Student: The target is a DUF5678 domain-containing protein, or possibly one domain of it. Its site combines strands with neighboring helices and loops, and the binder is a nanobody.

Target sequence: MSKSHDWIEKERKTLRKKYPEKVILVCESKVVKVFDTPANIQEVFKEADKICGEKDWSWAYISATEERMILWH

Starting nanobody: EVQLVESGGGVVQPGGSLRLSCAASGFTVSDNIMYWYRQAAGIERELIAAIFLLGQTYYVDSVKGRFTISRDNSENTMYLQMNSLRAEDTGLYYCARSPGSYSGGGYFGSKYLSWGQGTLVTVSS

Here is the predicted structure of the unmutated complex.
């Protein structure tokens, strides 16, 4: 259960307009990092530990895209 | 109740192979982001492989080309095929799970994972 995920769901409309086709990292109810796609999941985790520390965090990619798009490398 | 049970660990010589299994209950493997982590003595657990909802995979550089993550929806099980094993692959191997999709399209993951108990892999000459 993640408070950051709940915030992303609540703000989805706004976030989709601001960060289409991006991977975003969220903690404390704000976007703290934006990654271009394709992204690296381990780098996302490293940045989350660095920026968010002990805080609850989530990452998201908010667009409904077909599997054939590569989000990760 | 969410459960993850790893199996398939053991002792193997360098260059050998093992296949690890992660049997899941309480959720459907293909509806989740699934991970393999490993932990060597005295080191923090490291992410080594992931499989995403639509089948994309991730591998850390040290295992690319040697390890293959896969899943079988009919068995609700994820696998890690480990080939060309090296001494540095020794450690406790965990599977982990995160929900991976939400309504309105898109993917997500969070800090909080569900973990198995681990299966021990020892690579020794």
């Amino acid at each position: 259960m993640s408070k950051s995920h709940d915030w992303i769901e609540k703000e989805r409309k706004t976030l989709r307009k601001k960060y289409p086709e991006k991977v975003i990292l969220v903690c404390e109810s704000k976007v703290v990092k934006v990654f271009d796609t394709p992204a690296n999941i381990q780098e996302v985790f490293k940045e989350a530990d660095k920026i968010c520390g002990e805080k609850d965090w989530s990452w998201a990619y908010i667009s409904a895209t077909e599997e054939r798009m590569i989000l990760w490398h | 109740e969410v459960q993850l049970v790893e199996s398939g660990g053991g002792v193997v010589q360098p260059g050998g192979s093992l296949r690890l299994s992660c049997a899941a209950s309480g959720f459907t493997v293909s509806d989740n982001i699934m991970y393999w982590y490993r932990q060597a003595a005295g080191i923090e657990r490291e992410l080594i492989a992931a499989i995403f909802l639509l089948g994309q995979t991730y591998y850390v550089d040290s295992v690319k080309g040697r390890f293959t993550i896969s899943r079988d929806n009919s068995e609700n099980t994820m696998y890690l095929q480990m080939n060309s094993l090296r001494a540095e692959d020794t450690g406790l191997y965990y599977c982990a799970r995160s929900p991976g999709s939400y309504s309105g399209g898109g993917y997500f993951g969070s800090k909080y994972l569900s973990w198995g108990q681990g299966t021990l892999v020892t690579v020794s000459s």

How do they meet?

Tutor: All structures and outcomes here are computed rather than measured, so read every binding effect as a prediction. Numbering runs sequentially along each chain, not by an antibody scheme.

The binder's CDR3 loop lies along a target strand, with Tyr107, Gly109 and Lys111 making backbone hydrogen bonds to target Tyr61, Trp59 and Trp57, respectively. Binder Ile33, Tyr35 and Phe52 rest against a nonpolar surface formed by target Trp59, Phe45, Ile41 and Trp72. Each design modifies the incumbent, the best binder so far.

Student: Would K111R tighten or loosen the grip on the target?

Tutor: Neither, by the prediction, so Lys111 stays. Arginine trades lysine's hydrogen bonds to the backbone of target Glu54 and Lys55 for a salt bridge with Glu54, while still pairing with Trp57. The exchange may roughly balance out.

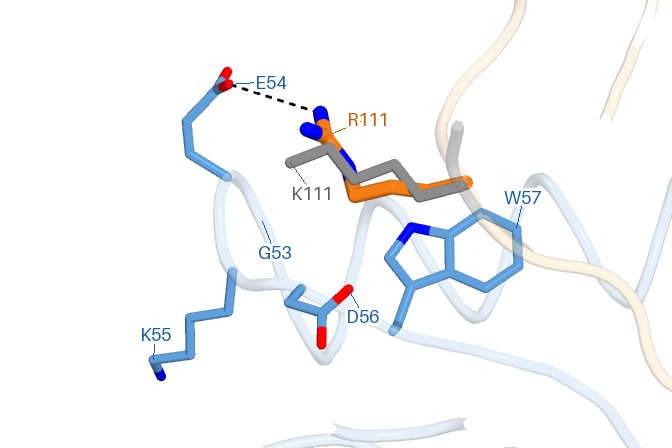
K111R beside target Glu54, Lys55 and Trp57, with the old side chain gray, the new one orange and target residues blue. These views use one predicted model apiece and draw its polar contacts as dashes; only those that persist from model to model count as bonds in the text.

Student: Does a design with Q56L and G109V improve on the incumbent?

Tutor: No, predicted binding declines sharply. Binder Gln56 normally hydrogen-bonds to the backbone of target Met69 and Leu71, and binder Gly109 pairs with the strand. The variant has no reliable pose, so I can only infer that leucine forfeits those bonds or that branched valine crowds the pairing.

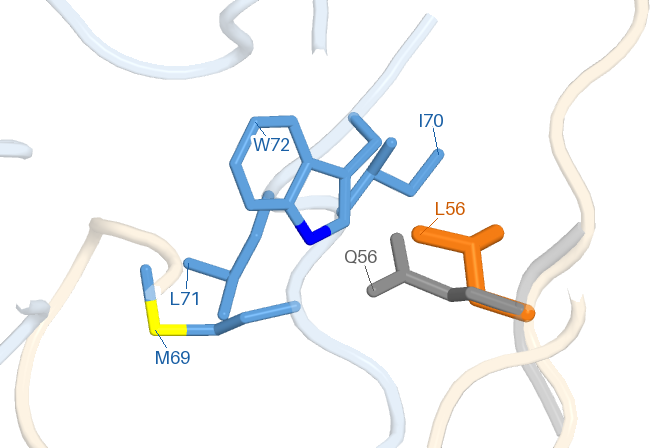
Q56L laid onto the earlier pose, near target Met69, Ile70 and Leu71.

Student: Imagine changing only Y58R and G106H. How would affinity compare?

Tutor: Far lower than the incumbent's, as modeled. Binder Tyr58 contacts target Ile41 and Gln42, while binder Gly106 only grazes the surface. Losing the aromatic ring may hurt, but this design cannot be placed with confidence, and neither substitution can be singled out.

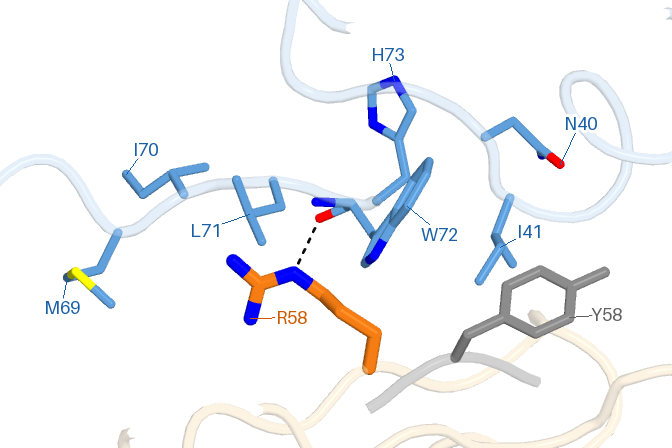
Y58R with target Ile41, Trp72 and His73.

Student: What's the likely effect of F108Y?

Tutor: A predicted gain in binding, making this the incumbent. Both rings lie against target His5 and Ala60, and binder Gln56 actually loses its bond to target Leu71. The contacts don't explain the gain.

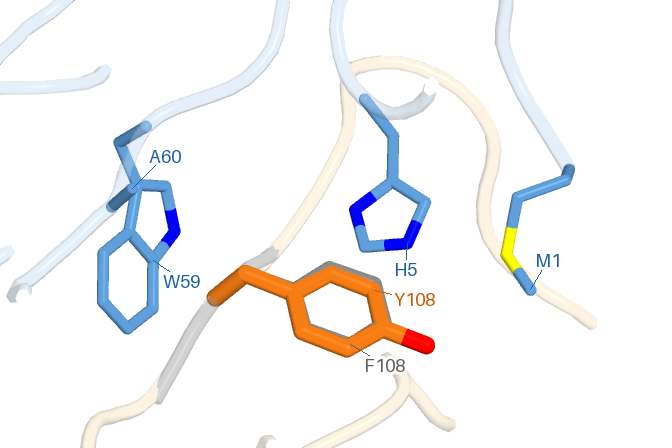
F108Y beside target His5 and Ala60.

Student: Should Y35F, Y58A, Y102Q and G106I go forward together?

Tutor: No; they are predicted to undermine binding badly. Binder Phe35 still meets target Phe45, and the new isoleucine reaches target Arg12 and Ile62. However, the pose shifts: position 58 leaves target Ile41 and Gln42 for Trp72, and position 102 leaves target His5, Glu9, Arg12 and Ala60 for Met69. Removing two large rings may cost the binder its bracing.

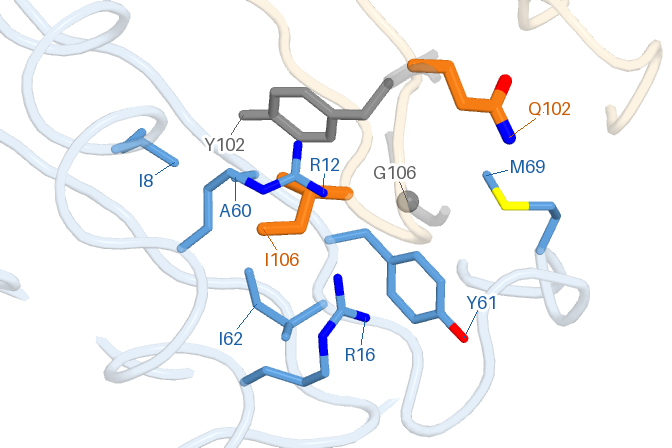
G106I and Y102Q with target Arg12, Ile62 and Met69.

Student: Give me a call on G106F: keep, cut or indifferent?

Tutor: Indifferent; computed binding is flat, and the incumbent stands. Phenylalanine reaches target Ile8, Arg12, Leu15, Arg16 and Ile62, where glycine offers little. Losses elsewhere, including binder Tyr107's contact with target Trp59, may offset that packing.

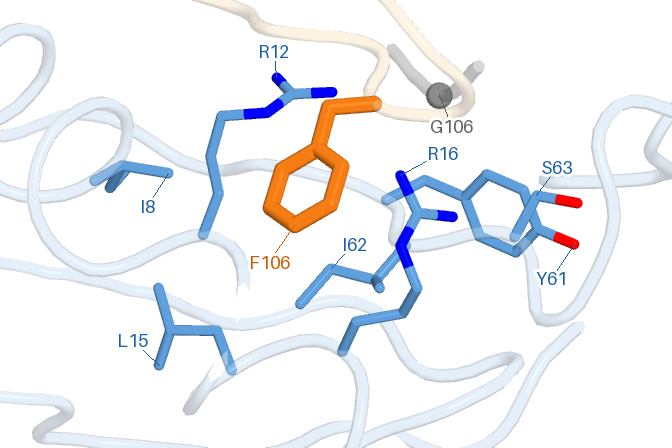
G106F among target Ile8, Arg12, Leu15, Arg16 and Ile62.

Student: Would Y108K tighten or loosen the grip?

Tutor: Loosen it greatly, the prediction says, with no dependable pose. The tyrosine sits against target His5 and Ala60, and a charged lysine plausibly pays too much to shed its water there.

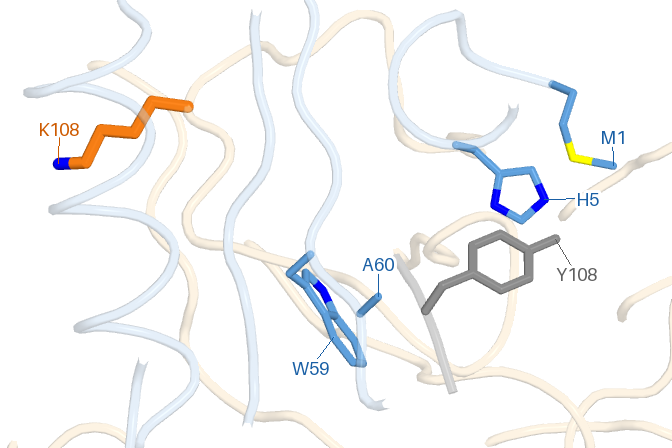
Y108K overlaid on the earlier pose, beside target His5 and Ala60.

Student: Does S110P improve on the incumbent?

Tutor: No, modeled binding falls steeply, and no clear pose emerges. Binder Ser110 only brushes target Ser2, Trp57 and Ser58, but it lies between two strand-pairing residues. Proline restricts the backbone and may distort that stretch.

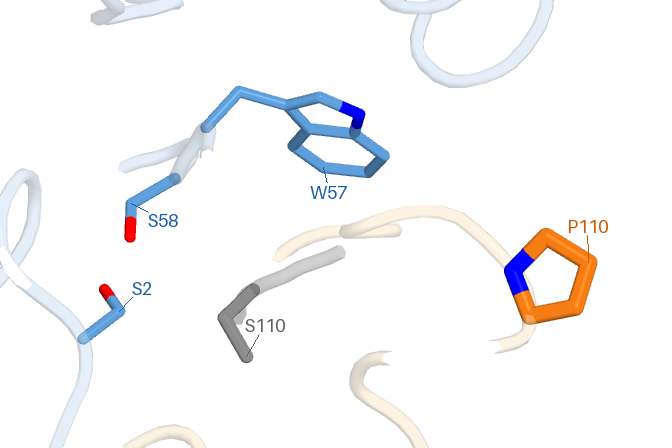
S110P placed on the earlier pose, near target Ser2, Trp57 and Ser58.

Student: Suppose a design adds S103D, G106F, Y108M and L113R. How does its affinity compare?

Tutor: Higher in the prediction, so all four enter the incumbent. Binder Asp103 forms a salt bridge with target Arg12, where serine has no lasting contact. Binder Phe106 again nestles between the target helix and Ile62. Methionine keeps tyrosine's contacts with target His5 and Ala60 and adds Ile8 and Glu9, while position 113 still has no steady partner.

Matching charge and broader nonpolar packing may both help, but no single substitution earns the credit. Remember that G106F alone makes no real difference.

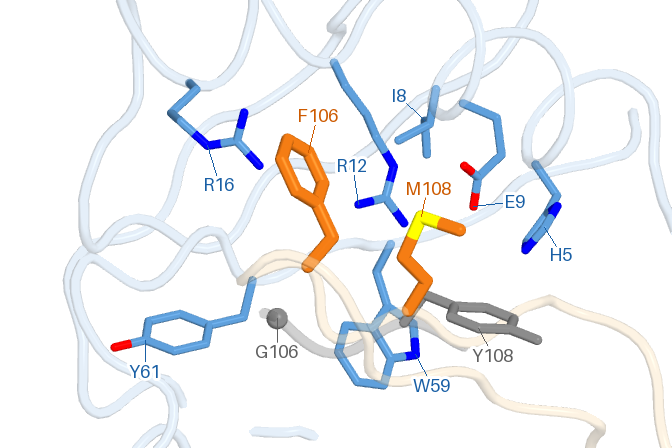
Y108M and G106F with target His5, Ile8, Glu9, Arg12 and Arg16.

Student: What should I expect from F52L?

Tutor: A predicted loss in binding, so Phe52 stays. Its ring spans target Ile41 and Trp72, whereas leucine scarcely reaches Trp72. Binder Tyr58 also loses its hydrogen bond to target Gln42. Being nonpolar is apparently insufficient without the ring's reach.

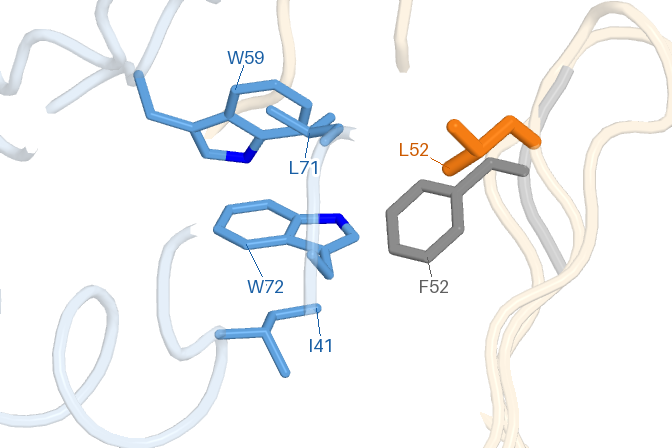
F52L near target Ile41 and Trp72.

Student: Should I33H and S110A go into the next round?

Tutor: Yes; together they boost modeled binding and join the incumbent. Histidine rests on target Trp59 as isoleucine does, and alanine skims the strand as serine does. Elsewhere, binder Gln56 gains contacts with target Ile70, Leu71 and Trp72. The benefit may be indirect, and I can't assign it to either substitution.

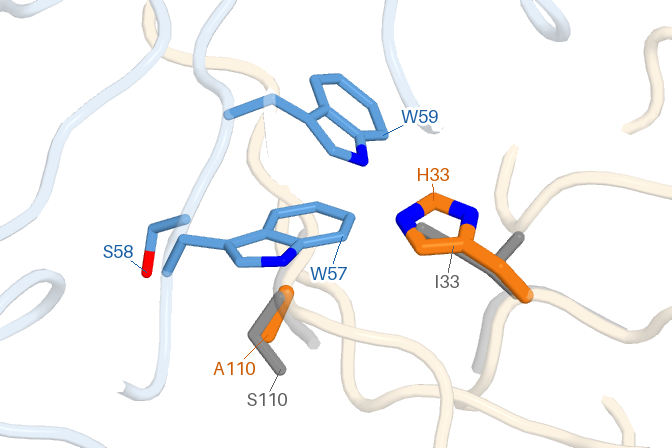
S110A and I33H beside target Trp57, Ser58 and Trp59.

Student: Keep, cut or indifferent on K111Y?

Tutor: Cut; predicted binding is much worse. The lysine lies against target Trp57 and pairs with its backbone. Since arginine is tolerated, this position may prefer a flexible, positive side chain near the target's acidic loop, though there is no trustworthy tyrosine pose to check.

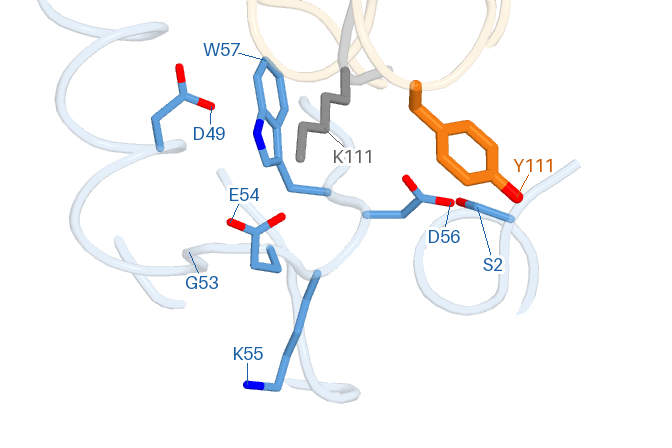
K111Y laid onto the earlier pose, near target Glu54, Asp56 and Trp57.

Student: Would H33I, F52W, G109M and A110I tighten or loosen the grip?

Tutor: They are expected to loosen it severely. In the incumbent, positions 33, 109 and 110 lie by target Trp59, and position 52 meets target Ile41 and Trp72. Three substitutions add bulk, so crowding is plausible, but without a settled pose the cause remains open.

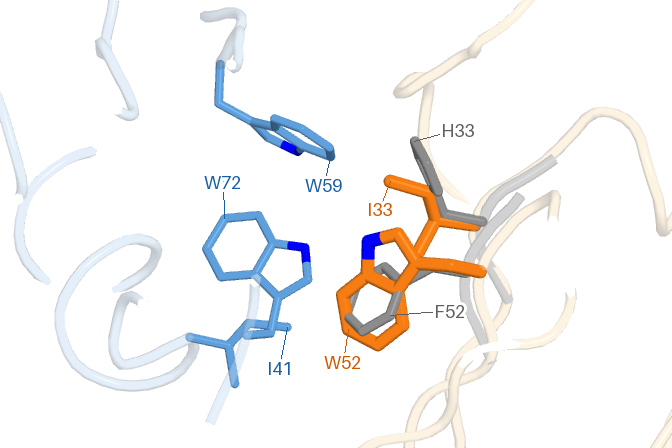
F52W and H33I overlaid on the earlier pose, with target Ile41, Trp59 and Trp72.

Student: Compared with the incumbent, does Y112P bind better?

Tutor: Yes, predicted binding improves, and Pro112 is carried forward. It retains tyrosine's packing against target Phe45 and Trp57 but gives up a hydrogen bond to Asp49. The contacts alone don't explain the gain. Proline may steady the loop just beyond the paired stretch, whereas at position 110 it falls inside it.

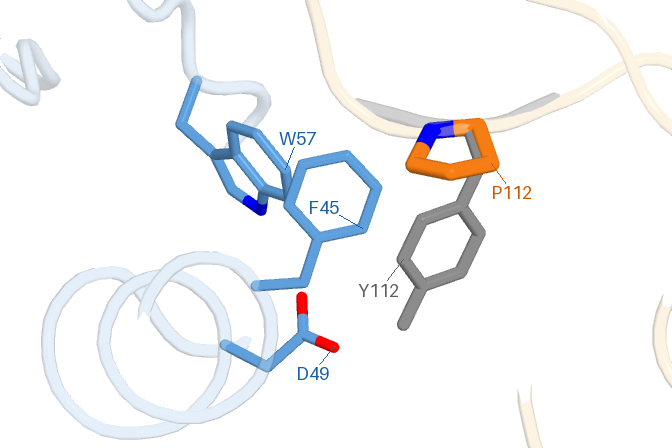
Y112P with target Phe45, Asp49 and Trp57.

Student: Picture a design differing only by Q56E. How would affinity compare?

Tutor: Roughly unchanged, as computed, so Gln56 stays. Glutamine touches target Trp72 and hydrogen-bonds to its backbone, while glutamate holds no lasting contact. Those interactions seem to contribute little here.

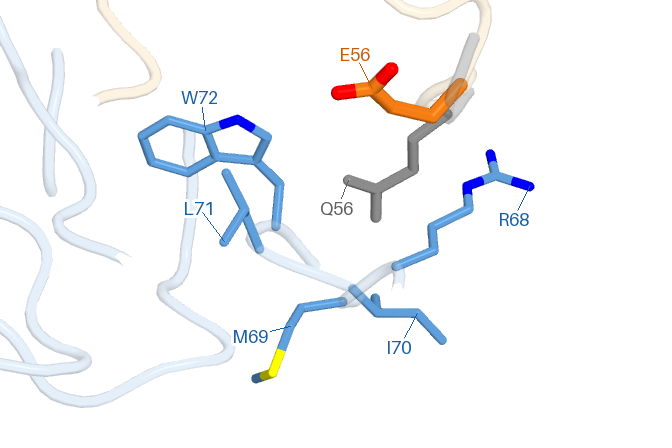
Q56E near target Ile70, Leu71 and Trp72.

Student: What's the likely effect of G109I?

Tutor: A large predicted loss. Isoleucine preserves glycine's backbone bond to target Trp59 and adds packing against Phe45, Trp59 and Trp72. Yet binder His33 loses target Trp59, and binder Asp103 comes close to the like-charged target Glu9. The added side chain seems to disturb the surrounding fit, so new contacts need not mean progress.

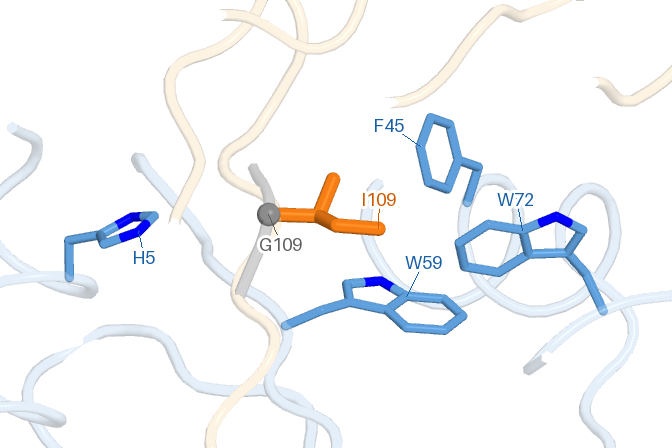
G109I among target Phe45, Trp59 and Trp72.

Student: Should Q56V, Y58H, F106W and G109I be adopted?

Tutor: No; modeled binding suffers heavily. Valine loses target Trp72, histidine loses target Gln42 and His73, and tryptophan no longer reaches target Leu15. Isoleucine again presses on target Trp59, while binder His33 and Tyr107 come off it. G109I is very damaging alone and could suffice, so the others are hard to judge.

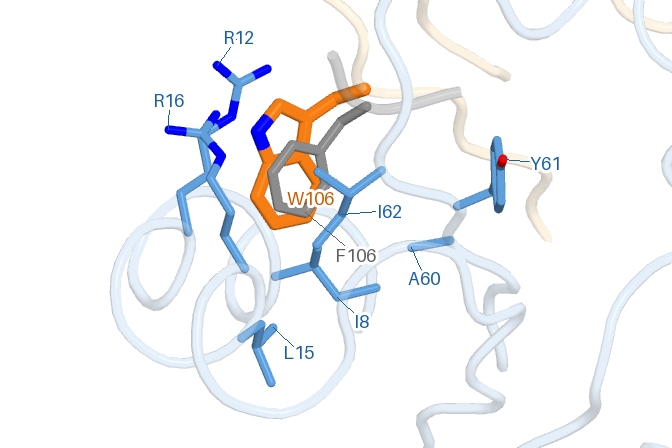
F106W with target Ile8, Arg12, Leu15, Arg16 and Ile62.

Student: What's your call on G104L, G105A, K111S and R113K?

Tutor: Cut; computed binding is far worse. Binder Leu104 loses glycine's backbone hydrogen bond to target Arg16. Binder Ala105 and Ser111 preserve backbone bonds to target Ser63 and Trp57, and lysine keeps the salt bridge that binder Arg113 now makes with target Asp56. The loop may need its glycines to turn, or its positive charge at 111, but these effects aren't separated.

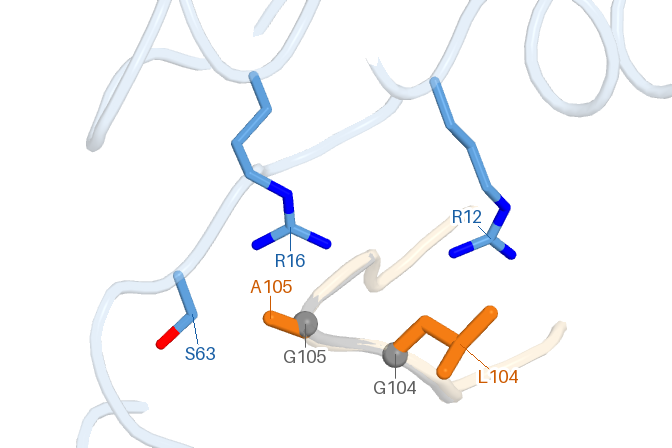
G105A and G104L near target Arg12, Arg16 and Ser63.

Student: Which design is best overall?

Tutor: The one carrying I33H, S103D, G106F, F108M (by way of tyrosine), S110A, Y112P and L113R. It is predicted to bind far better than the starting nanobody, with a confidently modeled interface.

Final sequence: EVQLVESGGGVVQPGGSLRLSCAASGFTVSDNHMYWYRQAAGIERELIAAIFLLGQTYYVDSVKGRFTISRDNSENTMYLQMNSLRAEDTGLYYCARSPGSYDGGFYMGAKPRSWGQGTLVTVSS

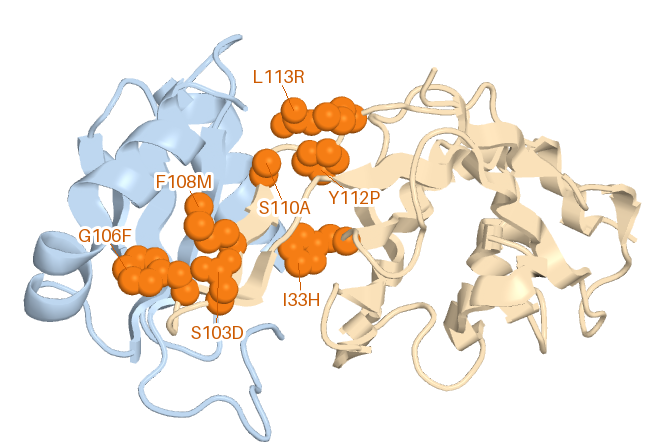
The final complex, with the target pale blue, the binder pale orange and side chains differing from the start as orange spheres.

Student: So what does this target want from a binder?

Tutor: The predictions favor a CDR3 that pairs backbone to backbone, using binder positions 105, 107, 109 and 111 against target Ser63, Tyr61, Trp59 and Trp57. Toward the target helix, they favor an acidic Asp103, an aromatic Phe106 and a nonpolar Met108, though these are supported only as a group with Arg113. They also favor a long, positive side chain at binder 111 and proline at 112. Outside that loop, binder Phe52 supplies a ring spanning target Ile41 and Trp72, with binder His33, Tyr35 and Tyr58 covering nearby surface. Binder position 56 tolerates glutamate.

On the binder, the predictions argue against bulk at 109, proline at 110, lysine at 108, tyrosine at 111 and shrinking Phe52 to leucine. Less directly, they favor leaving Tyr58, Gly104 and Gly105 in place.